# Side-chain swaps in a nanobody against bacterial YukD

The nanobody (VHH) covers a face of YukD where a β-strand runs beside a helix. The strand offers backbone hydrogen bonding and aliphatic side chains, the helix presents several alanines and a tyrosine, and charged residues lie around them.

Target sequence: MEDSEKVIVNFVNENNGKRHELEIPLNITAKALVTALNKAYNLQIDEANENECYMACEQPIAFLKGNRVLEDFGVRNGSTIIFGRK

Starting binder sequence: EVQLVESGGGLVQPGGSLRLSCAASGFSLGGGYPIGWVRRAPGKGEELVARIFPGYGITSYADSVKGRFTISADISKNTAYLQMNSLRVEDTAVYYCARIKFFDDRSVDDVDYWGQGTLVTVSS

Folding the sequences together gives this model.
């Protein structure tokens, strides 16, 4: 259980227009990903607020939240993870 | 006291490989700070070439090293690594391990602790 599959995704912060290419493991939960990106990019998300503790995803279209692992959402190479959607 | 100690630098021919290590003390790599490698070549500014968020396994690379360098961390040993493959003469630099506050840009303005550096020379 140590060698998780990793995929290359684009993280887009729509508030500042920046895009970041990241390599992420698929065996972390959506909440863990949101928490990690919140810290890594100083996004100021209130992690205790379930209505804020999520990110949008494209390819596939999904809302990444909660305790399911990224693999179960279908996140894959080329997925886009989006913060700041209006 | 936070310290970062690099090792593994040296002289290597183009196309060769080196593995750098960064032993951390005074904090845990699992404690929520990204770790990165910054290089400085003579007459050039600093370039943040690789970053890892060790507790989550999230990584990011500069375009200049993508596909050739791999950053990793072993939390049980409190050590980060940079595996450098397919080395080129332009990779010659002093490589610094760095504790980083945020991933938000590729500048070094977010580094809060620096190692002392290890020299990598790529030459025929």
């Amino acid at each position: 259980m140590e060698d998780s599959e990793k995929v290359i995704v684009n993280f887009v912060n729509e508030n500042n227009g920046k895009r970041h290419e990241l390599e992420i493991p698929l065996n972390i939960t959506a909440k863990a990903l949101v928490t990690a990106l919140n810290k890594a990019y100083n996004l100021q998300i209130d992690e205790a607020n379930e209505n804020e503790c999520y990110m949008a995803c494209e390819q596939p279209i999904a809302f990444l939240k909660g305790n399911r692992v990224l693999e179960d959402f279908g996140v894959r190479n080329g997925s886009t993870i989006i913060f700041g959607r209006k | 006291e936070v310290q970062l100690v690099e090792s593994g630098g040296g002289l290597v021919q183009p196309g060769g490989s080196l593995r750098l290590s960064c032993a951390a003390s005074g904090f845990s790599l699992g404690g929520g700070y990204p770790i990165g490698w910054v290089r400085r070549a003579p007459g050039k500014g600093e370039e943040l070439v690789a970053r890892i968020f060790p507790g989550y396994g999230i990584t990011s690379y500069a375009d200049s090293v993508k596909g050739r360098f791999t950053i990793s961390a072993d939390i049980s040993k409190n050590t980060a690594y940079l595996q450098m493959n397919s080395l080129r003469v332009e990779d010659t630099a002093v490589y610094y391990c760095a504790r980083i506050k945020f991933f938000d840009d590729r500048s070094v303005d977010d580094v809060d602790y620096w190692g002392q550096g290890t020299l990598v020379t790529v030459s025929s």

Residues are numbered sequentially along each chain, not by an antibody scheme. At the start, the binder's CDR2 spans the target strand at Leu22 to Ile24 and the helix at Ala32 to Ala40, while CDR3 sits around target Ala40, Tyr41 and Asn42. All structures and outcomes here are computed, and none comes from an experiment. Each round is made on, and compared with, the parent sequence, meaning the best design so far.

Round 1. Phe102Gln, in CDR3, is predicted to diminish binding. The phenylalanine rests against target Ala40 and Asn42 at the end of the helix, whereas glutamine only grazes these residues and Tyr41. A flexible polar side chain seems to cover this spot less well in the starting design, which remains the parent.

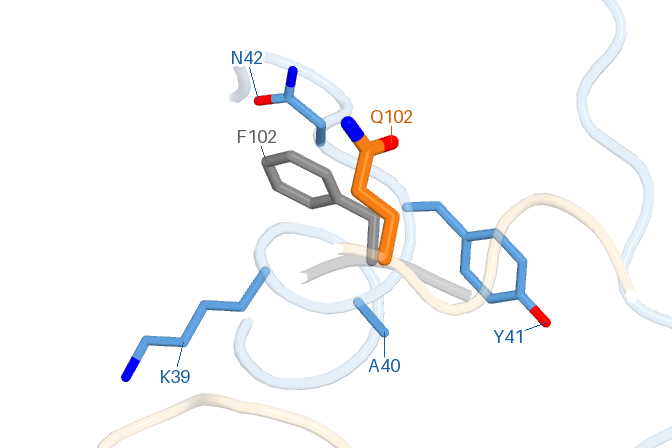
Phe102Gln near target Lys39, Ala40, Tyr41 and Asn42, with the old side chain in gray, the new one in orange and target residues in blue. In every panel, a dashed line is a polar contact in that particular model; the discussion ignores those that don't recur across predictions.

Round 2. Ile58Leu in CDR2 and Phe103Tyr in CDR3 are together strongly disfavored by the calculation. Leucine keeps target Ile24 but trades Leu22 for Ala36. Tyrosine retains the backbone hydrogen bond to target Ala40 and the packing on Ala40 and Tyr41, yet also leaves Leu22, and binder Phe102 comes off Ala40. Uncovering the target's hydrophobic Leu22 may be the cost, though neither swap can be blamed alone. Both are dropped.

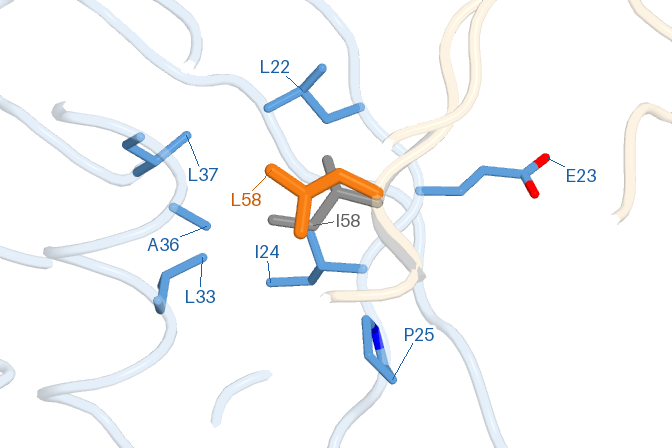
Ile58Leu among target Leu22, Ile24, Ala36 and their neighbors.

Round 3. With Gly32Asp in CDR1, predicted affinity rises. Glycine has no lasting contact with the target, while aspartate lies against Lys39 on the target helix and forms a salt bridge with it. The new charge pair apparently outweighs the loss of another, between binder Asp104 and target Lys18. Asp32 joins the parent sequence.

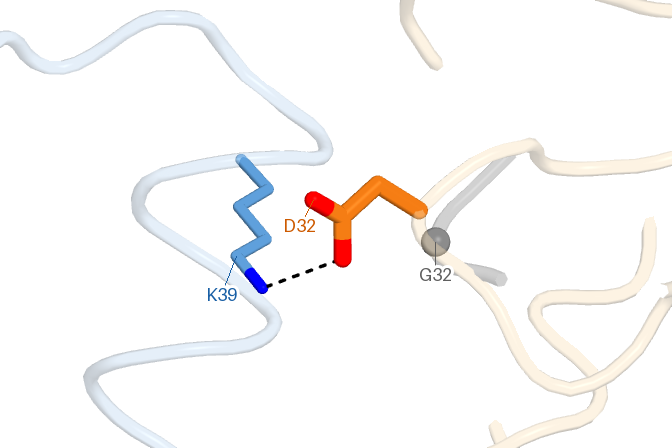
Gly32Asp beside target Lys39.

Round 4. Pro34Ile in CDR1, combined with Phe103Met, is predicted to boost binding. Isoleucine reaches target Ala40, where proline makes no consistent contact. Methionine gives up the phenylalanine's contact with target Leu22 but holds the backbone bond to Ala40 and still lies against Ala40 and Tyr41. A branched and a flexible nonpolar side chain plausibly fit well around the small alanine, although their shares of the gain cannot be separated. Both are carried forward.

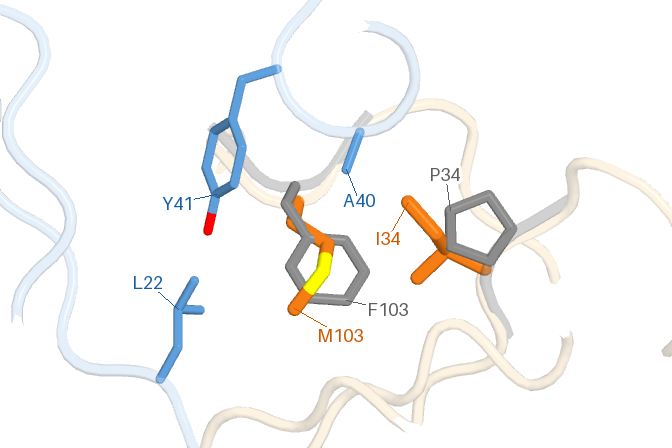
Phe103Met and Pro34Ile with target Leu22, Ala40 and Tyr41.

Round 5. When Tyr56Ser in CDR2 is paired with Lys101Arg in CDR3, the modelled interaction gets weaker. Tyrosine covers target Ala32 and Ala36, but the much smaller serine only brushes Pro25, Ile28 and Ala36. Arginine, like lysine, hardly meets target Lys39, and the salt bridge from binder Asp32 to that residue disappears. Either the exposed helix surface or the broken charge pair could be responsible, and the parent stands.

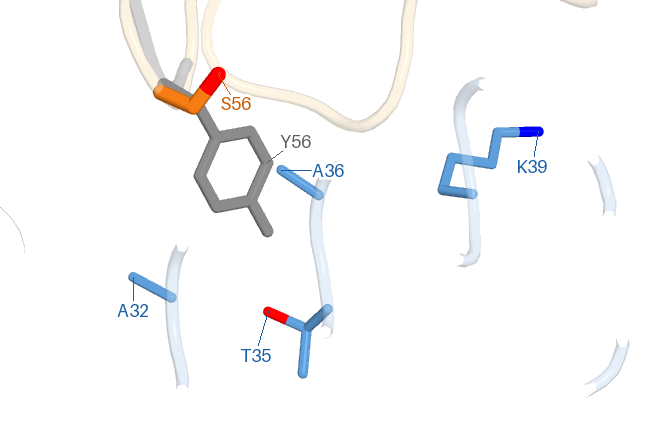
Tyr56Ser facing target Ala32, Thr35, Ala36 and Lys39.

Round 6. Met103His is disfavored by the calculation. Histidine preserves the backbone bond to target Ala40 and adds a hydrogen bond to Tyr41, but no longer packs against Ala40. Binder Asp104 also loses the contact it has with target Tyr41 in the parent. The extra polar bond seems a poor exchange for nonpolar coverage, so methionine stays.

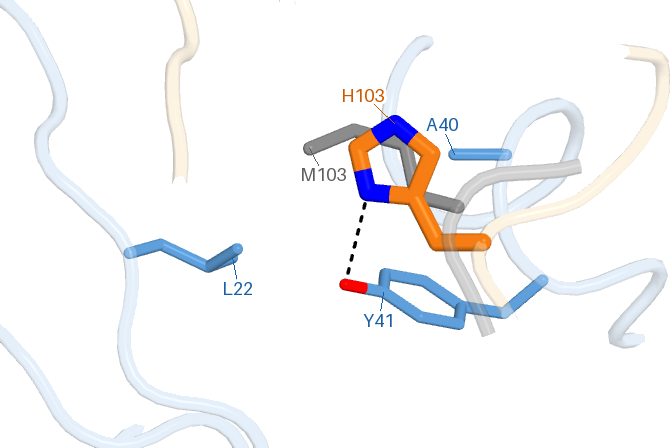
Met103His with target Leu22, Ala40 and Tyr41.

Round 7. With Met103Tyr, predicted affinity falls. Tyrosine makes the same backbone bond to target Ala40 and packs against the same Ala40 and Tyr41, so the contacts do not explain the result. A rigid ring with a polar tip may adapt less well than methionine, which is retained.

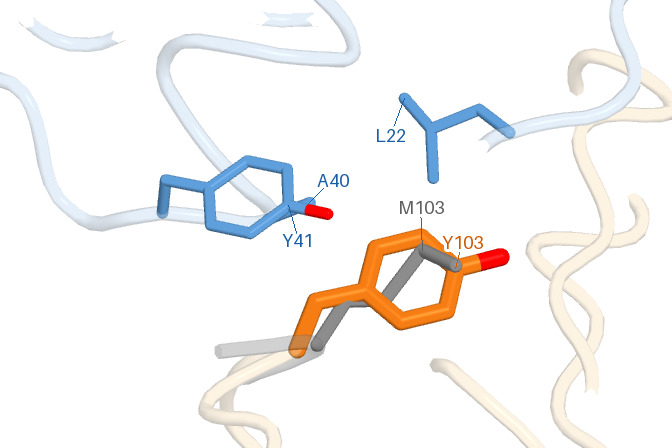
Met103Tyr next to target Leu22, Ala40 and Tyr41.

Round 8. Phe53Val and Gly57Lys, both in CDR2, leave predicted binding about the same. Phenylalanine spreads over target Ala36, Lys39 and Ala40, while valine just reaches Ala40. Binder position 57 keeps its backbone hydrogen bond to target Lys6, and binder Thr59 gains a bond to that lysine. Either the ring matters less than its contacts suggest or the other changes compensate. Neither swap is adopted.

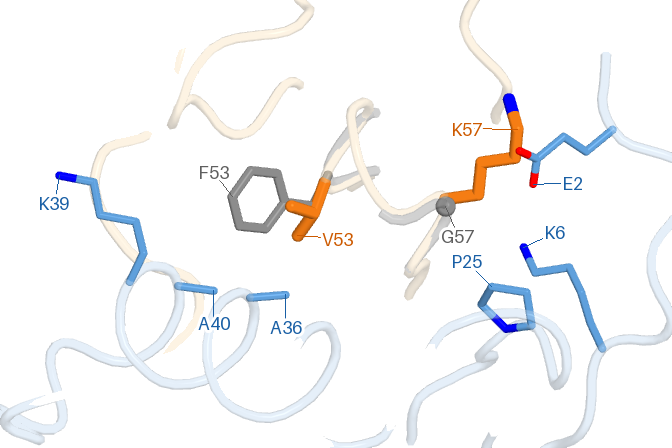
Gly57Lys and Phe53Val with target residues including Lys6, Ala36, Lys39 and Ala40.

Round 9. Thr59Trp, in CDR2, makes the modelled interaction much weaker. The backbone pairing with target Glu23 survives, and the indole adds packing against Lys6 and Glu23. Over on the helix, however, binder Phe53 leaves target Ala36, and binder Tyr56 shifts from target Ala32 to Thr35 and Lys39. Bulk at the strand probably displaces CDR2 from its seat on the alanines. Threonine is kept.

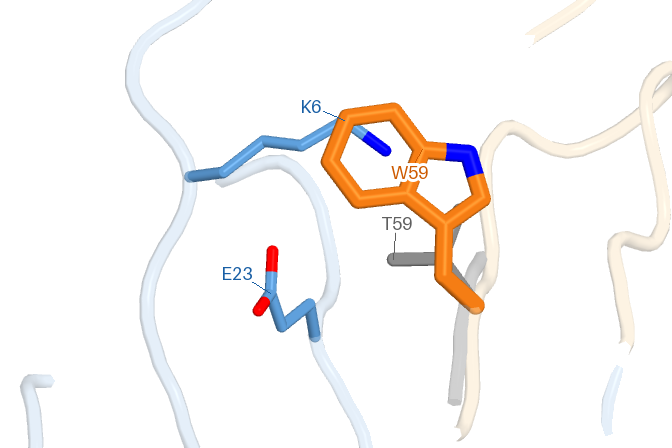
Thr59Trp beside target Lys6 and Glu23.

Round 10. Tyr56Val with Gly57Phe is predicted to diminish binding. Valine holds target Ala36 but loses the tyrosine's contact with Ala32. Phenylalanine merely maintains the backbone bond to target Lys6, which also gains a hydrogen bond from binder Thr59. As in round 5, reduced coverage of the helix is a plausible cause, but the pairing prevents a firm assignment. The parent is unchanged.

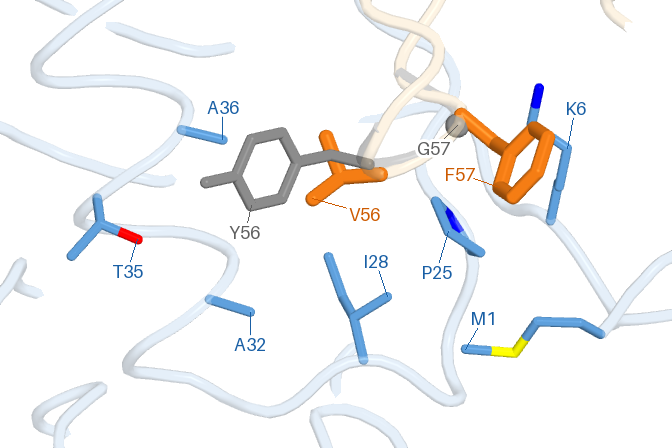
Tyr56Val and Gly57Phe among target residues including Lys6, Pro25, Ala32 and Ala36.

Round 11. Under Lys101Asp plus Met103Tyr, predicted affinity falls. Aspartate gives up a glancing contact with target Lys39. Tyrosine keeps the methionine's contacts and adds target Leu22, but binder Phe102 and Asp104 lose their packing on target Ala40 and Tyr41, respectively. Since tyrosine alone is disfavored in round 7, it could account for this result too. Both swaps are set aside.

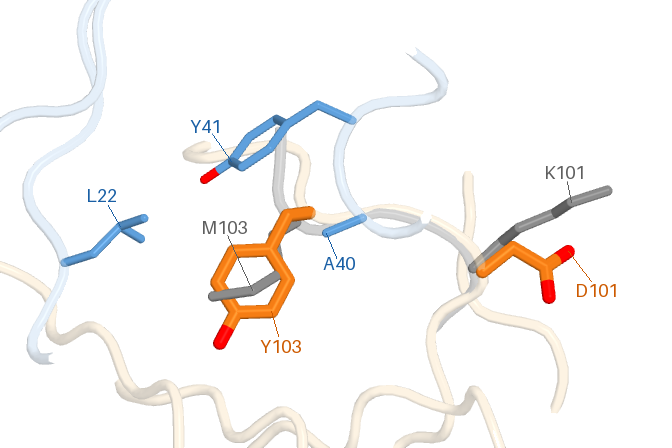
Met103Tyr and Lys101Asp, shown with target Leu22, Ala40 and Tyr41.

Round 12. Ser28Thr in CDR1 and Lys101Pro make little difference to the calculation. Neither serine nor threonine engages the target steadily, and proline skims target Lys39 much as lysine does. Tolerance of an uncharged, constrained residue suggests that the positive charge at binder position 101 contributes little. The parent carries on without them.

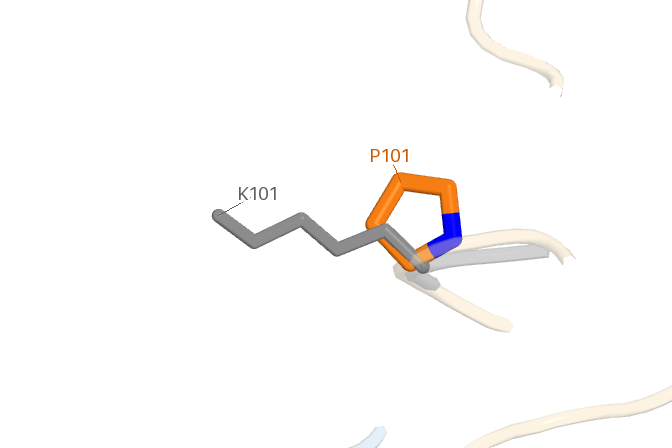
Lys101Pro, with no target residue close enough to be drawn.

Round 13. Ile34Trp together with Lys101Trp is predicted to diminish binding sharply. Trp34 keeps the isoleucine's contact with target Ala40, hydrogen-bonds to its backbone and reaches Tyr41, while Trp101 has no steady partner. Meanwhile binder Phe102 and Met103 both stop packing on target Ala40, and binder Asp104 leaves target Tyr41. One or both indoles likely crowd CDR3 out of position, costing more than the new contacts return. Neither is kept.

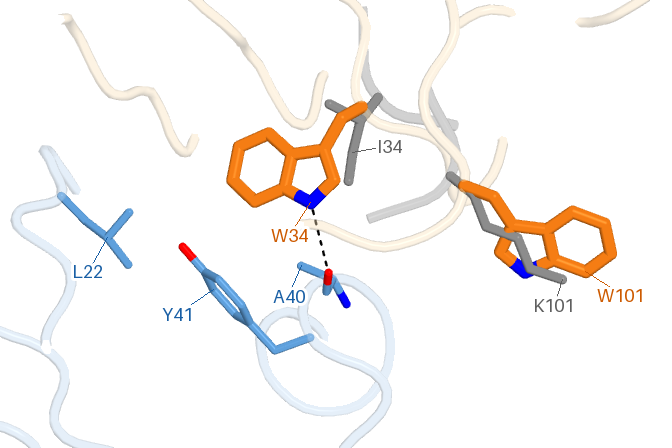
Ile34Trp and Lys101Trp with target Leu22, Ala40 and Tyr41.

Round 14. With Gly57Leu and the CDR3 swap Asp104Glu, predicted affinity stays roughly level. Leucine retains the backbone bond to target Lys6 and adds contact with Met1 and Pro25. The longer glutamate still meets target Tyr41, and now also lies against Lys18 and hydrogen-bonds to Asn16. These additions may be too exposed to solvent to count for much, and the parent stays as it is.

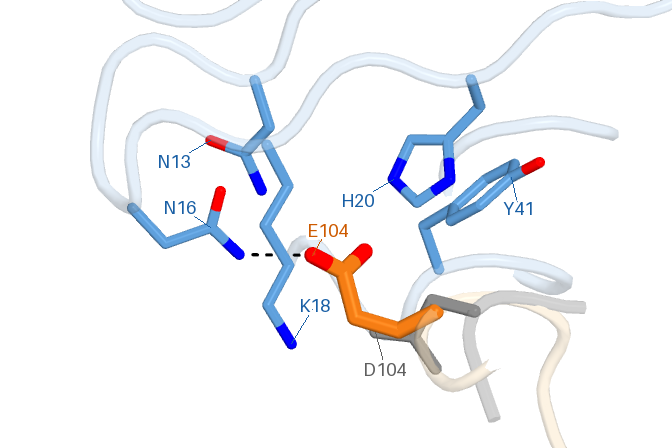
Asp104Glu near target Asn13, Asn16, Lys18, His20 and Tyr41.

Round 15. Arg106Trp, in CDR3, is favored by the calculation. Neither side chain makes a sustained contact with the target, so the interface offers no direct explanation. Tryptophan might support the loop's conformation, or removing a positive charge might help near a surface bearing several lysines, but both ideas are conjecture. Trp106 enters the parent sequence.

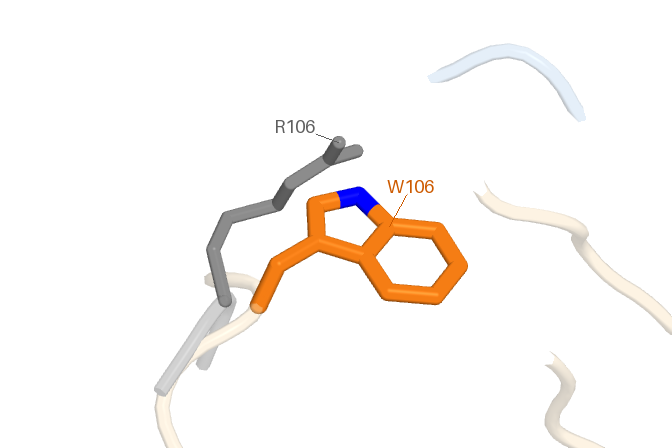
Arg106Trp, with no target residue near enough to appear.

Round 16. Phe53Leu and Met103Gly make the modelled interaction far weaker. Leucine holds target Ala36 but not Lys39 or Ala40. Glycine keeps the backbone bond to target Ala40, with no side chain to cover Ala40 and Tyr41. Binder Ile34, Phe102 and Asp104 lose their packing on target Ala40, Asn42 and Tyr41, respectively. Phe102 picks up target Lys39, and binder Asp104 and Asp105 form salt bridges with target Lys18. Those gains apparently cannot replace the nonpolar cluster, and both swaps are discarded.

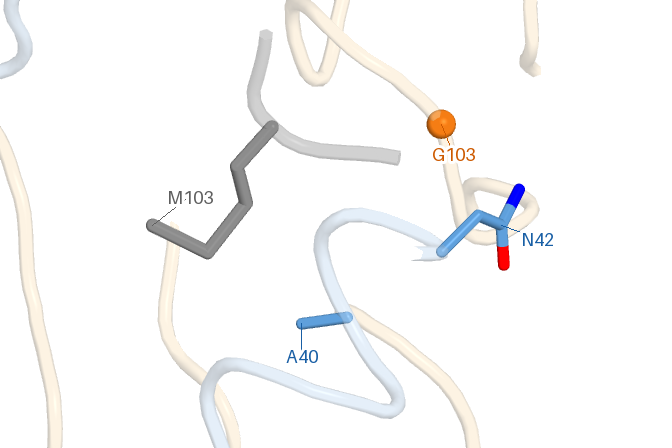
Met103Gly near target Ala40 and Asn42, with the old binder laid onto the new pose.

Round 17. For Tyr56Asp with Phe102Met, predicted affinity falls steeply. Aspartate keeps target Ala36 but loses Ala32, methionine keeps target Asn42 but loses Ala40, and binder Asp104 parts from target Tyr41. Placing a carboxylate against alanine methyl groups probably carries a desolvation cost, although this round does not isolate it. The parent is retained.

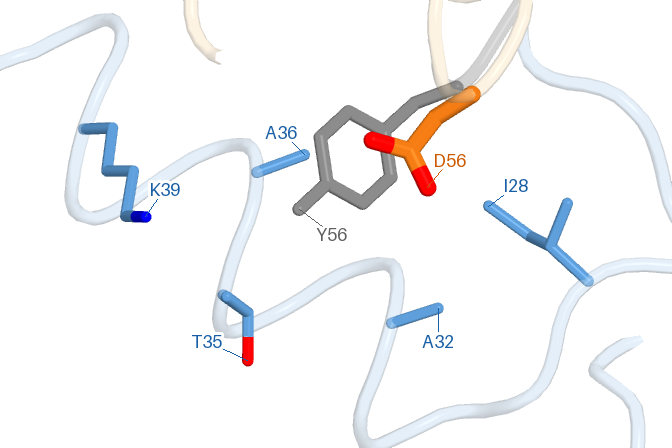
Tyr56Asp facing target Ile28, Ala32, Thr35, Ala36 and Lys39.

Round 18. Phe102Gln, now made on the current parent, leaves predicted binding essentially unchanged. Glutamine again gives up the ring's packing on target Ala40 and Asn42, keeping only a faint touch on Ala40. This time binder Asp104 gains packing and a salt bridge with target Lys18, which may offset the loss. In round 1 the parent already has that bridge, so the cost of a swap seems to depend on its background. Phenylalanine stays.

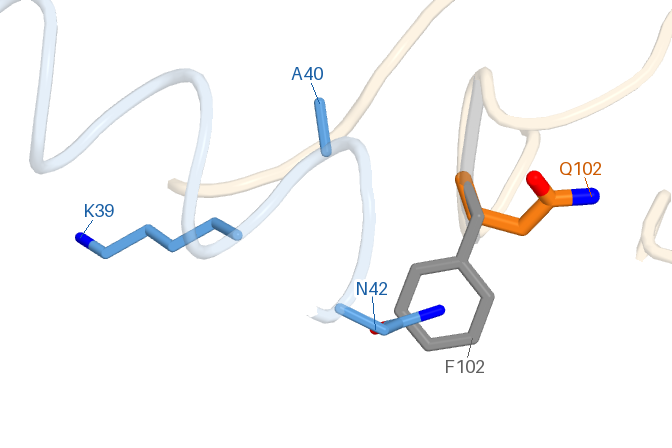
Phe102Gln beside target Lys39, Ala40 and Asn42.

Round 19. Met103Asn is heavily disfavored by the calculation. The backbone bond to target Ala40 persists, but the short polar side chain covers neither Ala40 nor Tyr41. Binder Ile34, Phe102 and Asp104 lose the same packing as in round 16. In exchange, Phe102 meets target Lys39 and bonds through its backbone to Asn42, and Asp104 pairs with target Lys18. Because a single swap does all this, Met103 appears to organize its neighbors, and it is kept.

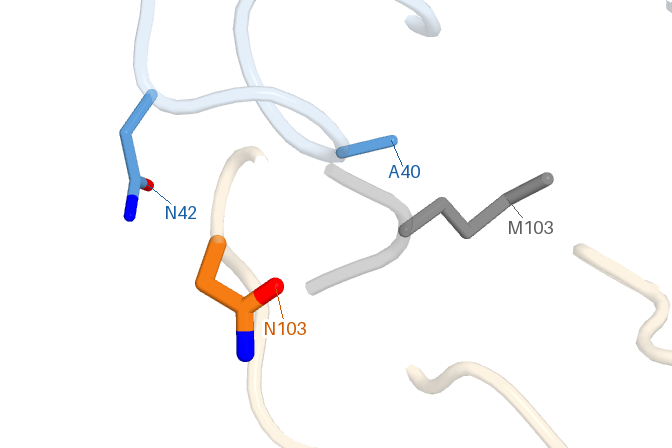
Met103Asn near target Ala40 and Asn42, with the old binder superimposed on the new pose.

The best design overall is the parent from round 15, carrying Gly32Asp, Pro34Ile, Phe103Met and Arg106Trp. Its predicted binding is far stronger than that of the start, and its interface is modelled with confidence.

Final binder sequence: EVQLVESGGGLVQPGGSLRLSCAASGFSLGGDYIIGWVRRAPGKGEELVARIFPGYGITSYADSVKGRFTISADISKNTAYLQMNSLRVEDTAVYYCARIKFMDDWSVDDVDYWGQGTLVTVSS

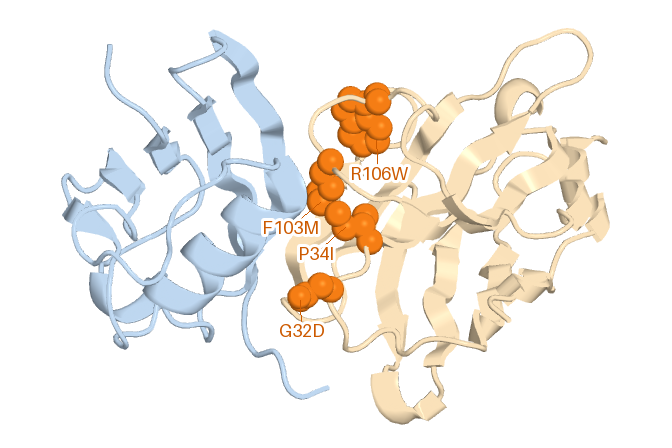
The whole final complex, with YukD in pale blue, the binder in pale orange and the side chains that differ from the start as orange spheres.

Against YukD, the predictions favor a close-fitting nonpolar cluster around target Ala40 and Tyr41. Binder position 103 is central, pairing its backbone with target Ala40 and preferring methionine to histidine, tyrosine and especially asparagine. Binder Ile34 and Phe102 complete the cluster, though the need for Phe102 depends on context. Along the helix, the favored binder has an acid at position 32 opposite target Lys39 and a broad ring at 56 over target Ala32 and Ala36. At the strand, it keeps Ile58 against target Leu22 and Ile24, a compact Thr59 backbone-paired with target Glu23, and framework Lys66 opposite target Glu21. The evidence for binder positions 34, 56 and 58 comes only from paired swaps, and Lys66 is untested. Trp106 is favored without steady target contact, while binder positions 28, 53, 57, 101 and 104 tolerate some paired changes.

The calculations argue against tryptophan at binder position 59 or at 34 and 101 together, against short or polar side chains at 103, and probably against small or acidic ones at 56. Added contacts tend not to raise predicted affinity when they come at the expense of packing on the target's helix alanines.